Student: How does a nanobody grip helices whose greasy side chains lie among charged and polar ones? That is the problem at this site on a RelE/ParE family toxin, from a type II toxin-antitoxin system of Alphaproteobacteria.

The target is: MSRAVLAPIAERDLLQIVRWIAQDNPAVAMAFRDALNDIATSIGNHPEIGVVKSCLASPSTRFLTIKGFPYVVVYTTDKTPPLIVRVIHGARDFPEVLRDL

The starting nanobody is: QVQLVESGGGLVQPGGSLRLSCAASGFTSSSYDMAWFRQAPGKEREGVSWLRSDDGSTTYVDSVKDRFTISRHNANNTVYLQMNMLKPEDTAIYYCAAQTLSIYGGIINLNIYWGQGTQVTVSS

The predicted pose of the binder on its target:
Amino acid sequence: MSRAVLAPIAERDLLQIVRWIAQDNPAVAMAFRDALNDIATSIGNHPEIGVVKSCLASPSTRFLTIKGFPYVVVYTTDKTPPLIVRVIHGARDFPEVLRDL
Amino acid sequence: QVQLVESGGGLVQPGGSLRLSCAASGFTSSSYDMAWFRQAPGKEREGVSWLRSDDGSTTYVDSVKDRFTISRHNANNTVYLQMNMLKPEDTAIYYCAAQTLSIYGGIINLNIYWGQGTQVTVSS
């Protein structure tokens, strides 16, 4: 079974998100944890599951919305297993956040 | 085994003060994000204050800012909530919570532990 790996900056993104959600509702934070862990497995098994957004990033970079949450997983298929490079709020300015990818 | 035991609740007049204690055992409280939640009669449990394990920073819900202070005393593995200028709307059962969040081997681990609660009543 394959599983996407998290870059260090993506790990920091997740720690911030989980803490923020848990301050409001710990049960929702646990659901987010489960959804994210499932997505990492899905990306590992099916690297093509996310969408390509050519205007924002290279074709090897894919975007996958976390169902039920306003967050987007950004990952690259340049590596095996795929590498999650960011987890960001869908309302953020993607070009600014993704500039160094 | 992780255990959290709250104490220090009681009856107090409006404008008064209380200090709640949360004694932790089975773990080192400085390794966990520590928090206080409260539940008023007929309402959902809400977060009150948080103390981060990584940098010791604190945050508060707006309704208690400048009145409540969360702190940790590592020597006795205890977290406190100092509550000043208490109002009737602060009446609730107060719960201590400990939470650990880690990413190891690409797996996100989140565990949340709760105390039994201590009653705070603010009344004339």

Tutor: Every structure and binding effect here is inferred by computation, not observed. Numbering is sequential along each chain, not an antibody scheme. At the start, the binder's CDR3 loop covers target L14, L15, V18, M30 and L36, its CDR1 and CDR2 meet target R19, and its framework rests on target P26.

Student: Where does the binder candidate I103K+G106L belong: stronger, weaker or unchanged?

Tutor: Far weaker, by prediction. In the starting CDR3, I103 lies against target E11, and the G106 backbone hydrogen-bonds to target R3. The candidate has no reliable placement, and either mutation could be responsible.

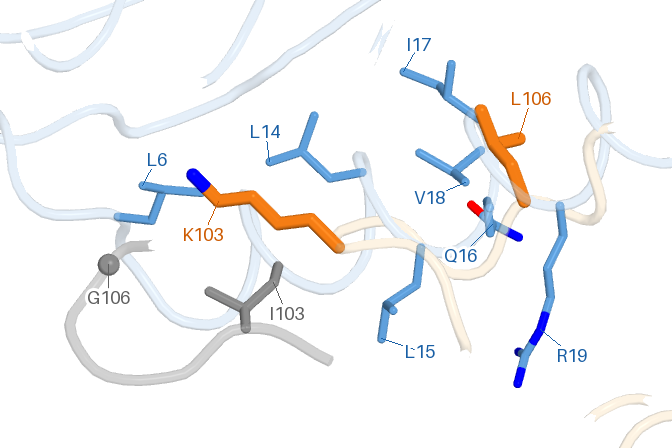
I103K+G106L overlaid on the earlier pose near target L6 and L14 through R19, with old side chains gray, new ones orange and target residues blue. In every panel, a dashed line is a polar contact in that particular model; the discussion ignores those that don't recur across predictions.

Student: I only have budget for improvements. Does S53K qualify?

Tutor: It doesn't; predicted binding is flat. In CDR2, S53 only grazes target R19, and lysine finds no lasting partner.

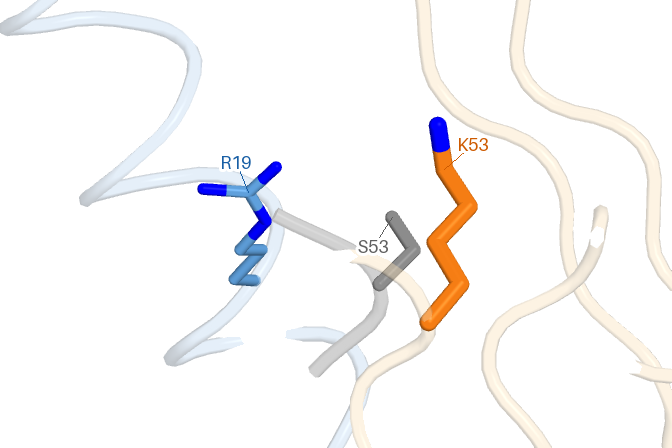
S53K beside target R19.

Student: Does T100Q make a weaker binder?

Tutor: No, a stronger one in the model, and it becomes the current lead. Neither residue at this CDR3 position keeps contact with the target, and neighbouring L101 loses target V18, so the contacts don't explain the gain.

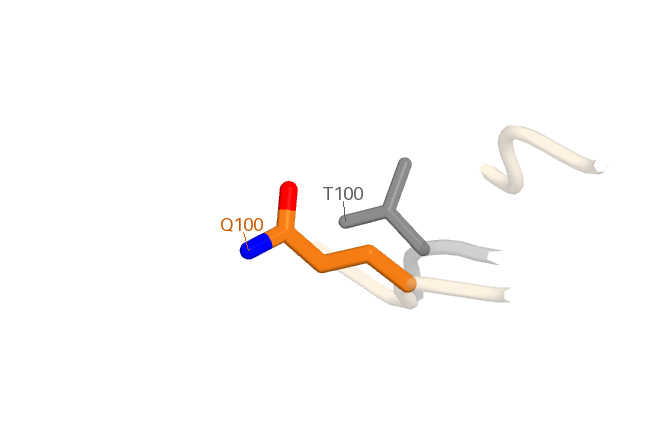
T100Q, with no target residue near enough to draw.

Student: Does D33E+I103V hold on as well as the current lead?

Tutor: No, it is expected to hold far less well. In CDR1, E33 keeps the salt bridge to target R19. In CDR3, V103 keeps target E11 but loses target L14, which I103 reaches in the current lead. Lost hydrophobic cover or the longer acid could be the cost.

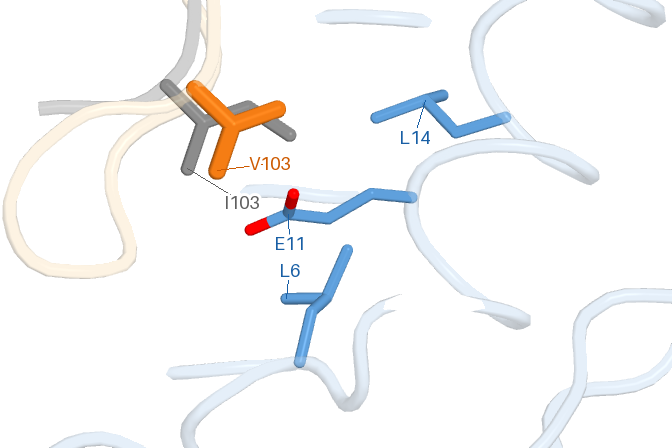
I103V with target L6, E11 and L14.

Student: Sort R52A+I112F: stronger, weaker or no change?

Tutor: No predicted change. In CDR2, alanine removes a positive charge beside target R19, but also most of the packing against it. In CDR3, F112 adds target A22 to isoleucine's contacts with target P26 and M30. Neither mutation is carried forward here.

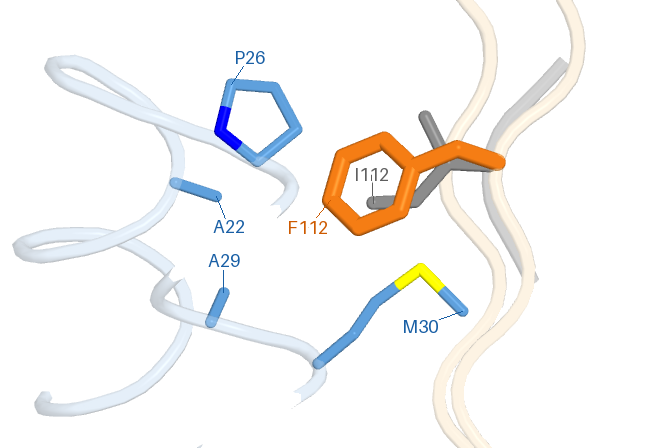
I112F with target A22, P26, A29 and M30.

Student: Does I112F alone earn a place in my budget?

Tutor: No, computed binding stays about level. The ring reaches target A22 and A29 as well as P26 and M30, so touching more surface need not bring a gain.

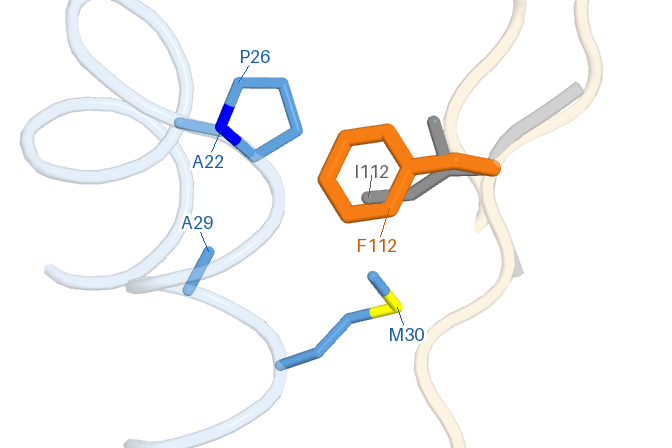
I112F alone, among target A22, P26, A29 and M30.

Student: Does D33G+T59E weaken binding?

Tutor: Yes, greatly, in the prediction, with no dependable pose. Glycine removes the D33 carboxylate that pairs with target R19, while glutamate adds charge where T59 in CDR2 brushes target Q23. The lost salt bridge is a plausible cause, but it isn't isolated.

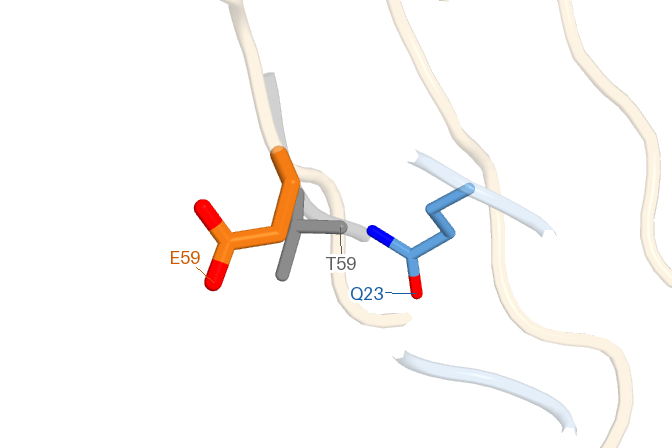
T59E beside target Q23.

Student: Does D54N+I108A keep its grip?

Tutor: No, the modelled grip is far weaker and the placement uncertain. Asparagine neutralizes D54, the CDR2 salt-bridge partner of target R19. Alanine shortens I108, which extends from CDR3 against target L14, R33, L36 and N37. Either loss could matter.

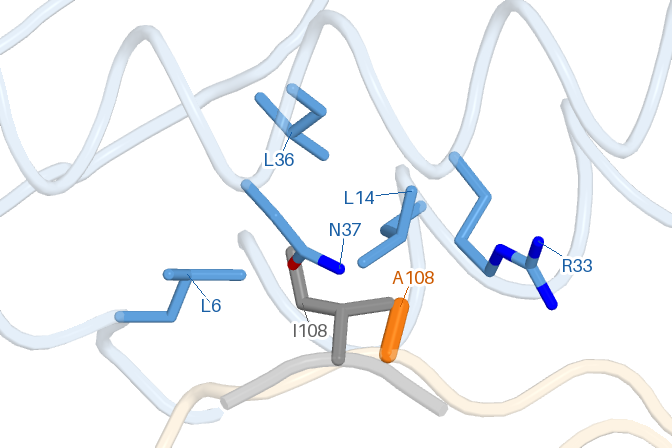
I108A with target L6, L14, R33, L36 and N37.

Student: Which bin takes R52A by itself?

Tutor: No change, as computed. Arginine lies against target R19, whereas alanine hardly reaches it. Relief from repulsion may offset the lost packing.

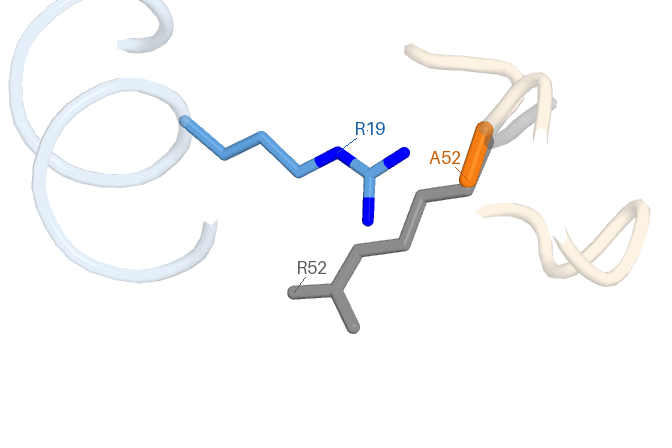
R52A beside target R19.

Student: Is I108Y worth paying for?

Tutor: No, predicted binding falls sharply, and no convincing pose emerges. Isoleucine sits against target L14 and L36, with its backbone hydrogen-bonded to target N37. That space probably suits a compact hydrocarbon better than a large ring with a hydroxyl.

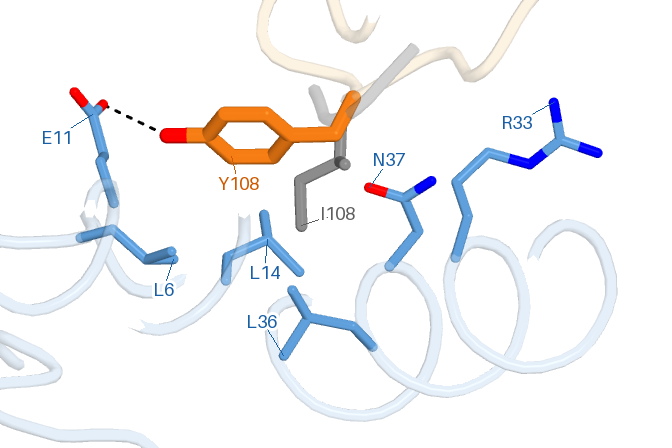
I108Y among target L6, E11, L14, R33, L36 and N37.

Student: Is R52V a weaker binder?

Tutor: Yes, the prediction is weaker. Valine still meets target R19, and binder W50 gains a hydrogen bond to the target Q23 backbone. However, I108 loses packing against target N37, and L110 against target R33, suggesting an unfavorable shift in CDR3.

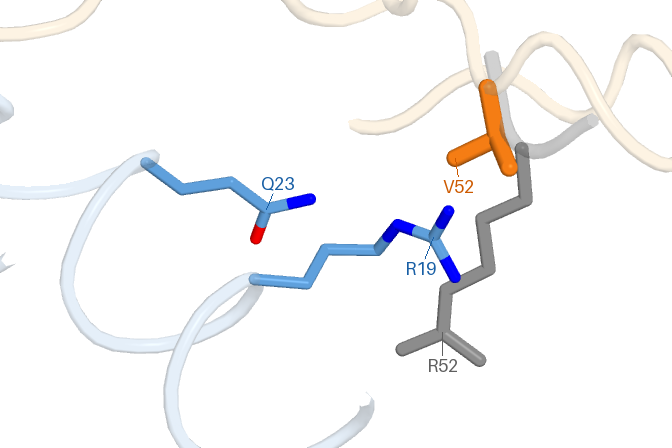
R52V with target R19 and Q23.

Student: Does I103K alone hold on as well as before?

Tutor: No, far less well in the model, with no trustworthy pose. Lysine might seem a natural partner for target E11, but isoleucine lies against both that residue and target L14. I infer that nonpolar fit matters more here than opposite charge.

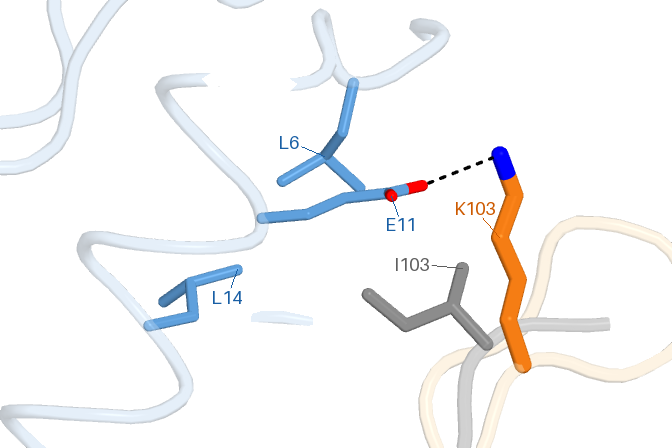
I103K with target L6, E11 and L14.

Student: How would you sort I103L+I108R?

Tutor: As far weaker, by prediction, and without a settled placement. Leucine changes the branching beside target E11 and L14, while arginine brings charge to the patch around target L14 and L36. Burying that charge is probably costly, though leucine may contribute.

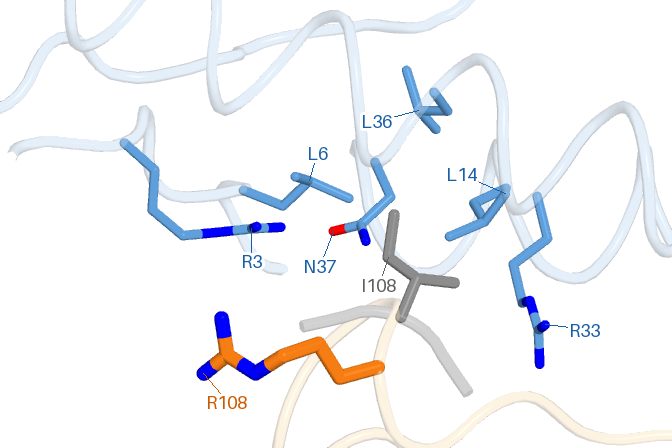
I108R among target R3, L6, L14, R33, L36 and N37.

Student: Does L101I qualify for my budget?

Tutor: It doesn't; expected binding goes down. In CDR3, L101 covers target L14 and L15, whereas isoleucine meets target L15, V18 and R19. Binder I108 and L110 also lose some packing. Branching closer to the backbone seems to alter how the loop sits, despite the unchanged size.

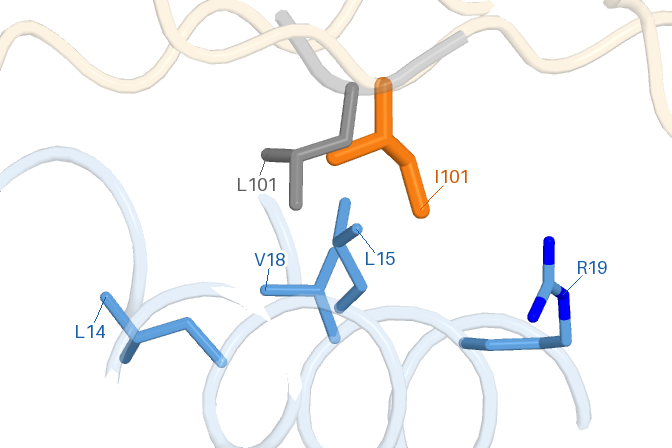
L101I with target L14, L15, V18 and R19.

Student: Does R52S weaken the binder?

Tutor: Yes, according to the model. Serine scarcely touches target R19, and binder L101 trades target L14 for V18, as it does with R52V. Since alanine is tolerated, that shift may matter more than losing arginine's bulk.

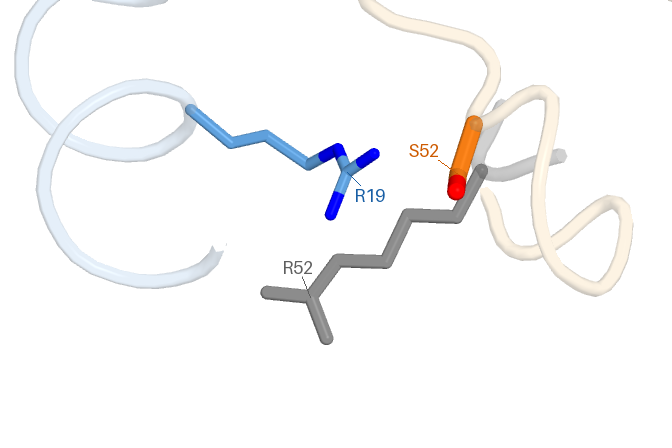
R52S beside target R19.

Student: Does Q99F+I112F still hold the target as well?

Tutor: Yes, and even better by prediction, so it becomes the current lead. In CDR3, Q99 only skims target V18, R19 and A22, while F99 settles against that valine. F112 gains target A22 but loses target M30. Binder W50 gains target A22 and I108 gains target L6, although L110 loses its backbone hydrogen bond to target R33. Since I112F alone is neutral, the nonpolar ring at 99 probably helps, either independently or together with F112.

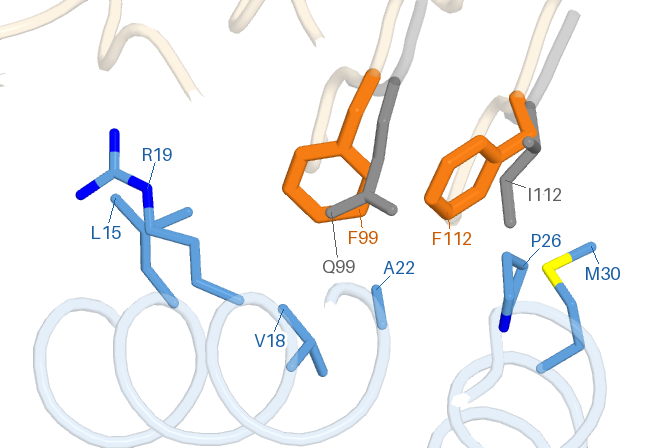
Q99F+I112F with target L15, V18, R19, A22, P26 and M30.

Student: Stronger, weaker or unchanged for I103T+I108G?

Tutor: Weaker, as modelled. Threonine only grazes target E11, L14 and L15. Glycine gives up all the I108 packing, leaving a backbone hydrogen bond, now to target R33. Binder I107 picks up target L14 and L36, perhaps cushioning the loss.

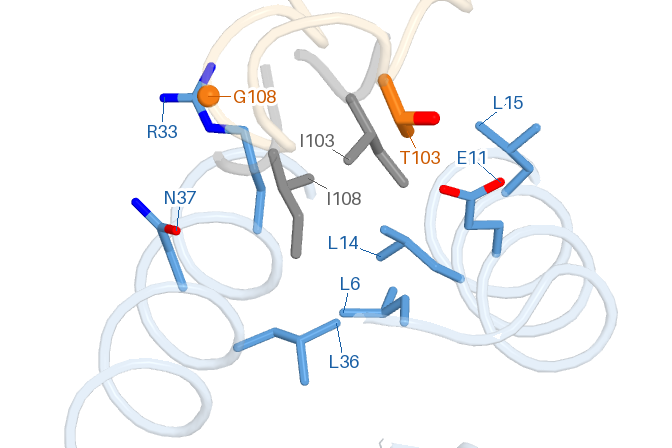
I103T+I108G among target L6, E11, L14, L15, R33, L36 and N37.

Student: Would S29F+R52A justify the expense?

Tutor: It would; predicted binding rises, making this the current lead. Position 29 in CDR1 has no stable target contact before or after. A52 removes the like charge beside target R19, and F112 regains target M30. R52A alone is neutral in an earlier lead, so the gain could reflect F29, the changed background or both.

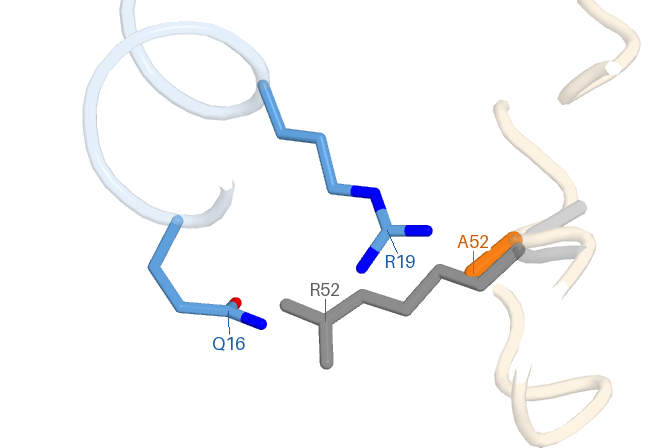
R52A with target Q16 and R19.

Student: Does S31N make binding weaker?

Tutor: No, computed binding is essentially unchanged. Neither residue at this CDR1 position steadily engages the target, and the current lead stays.

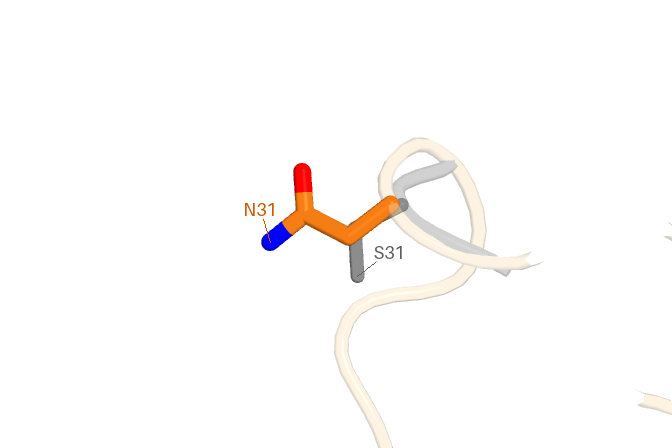
S31N, with no target residue close enough to show.

Student: Which design comes out best overall?

Tutor: The one carrying S29F+R52A+Q99F+T100Q+I112F. It is predicted to bind far better than the start, with a confidently modelled interface.

Its sequence is: QVQLVESGGGLVQPGGSLRLSCAASGFTFSSYDMAWFRQAPGKEREGVSWLASDDGSTTYVDSVKDRFTISRHNANNTVYLQMNMLKPEDTAIYYCAAFQLSIYGGIINLNFYWGQGTQVTVSS

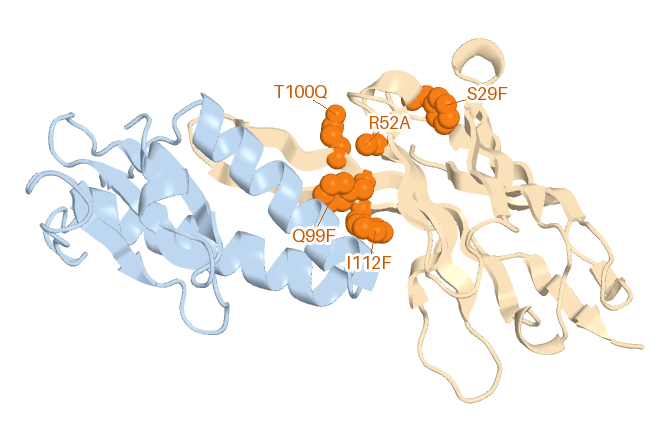
The final complex, with the target pale blue, the binder pale orange and side chains that differ from the start as orange spheres.

Student: So what does this target want from a binder?

Tutor: The predictions favor a closely fitted, hydrophobic CDR3. Binder L101 covers target L14 and L15, I103 lies against target E11, I108 fits among target L6, L14 and L36, and L110 spans target V18, A29, M30 and R33. Backbone hydrogen bonds join G106 to target R3 and I108 to target N37.

Aromatic side chains extend that surface, with F99 on target V18, W50 on target A22 and Q23, and F37, F112 and W114 around target P26. The acids D33 and D54 pair with target R19, though neither is mutated alone. The favored design also has alanine at binder position 52, plus Q100 and F29, whose roles the contacts leave unexplained.

On the binder, the predictions argue against lysine at 103, tyrosine at 108, isoleucine at 101, and valine or serine at 52. Paired mutations also caution against shrinking or charging I108, or altering those acids. Along CDR3, shape appears to matter alongside hydrophobicity.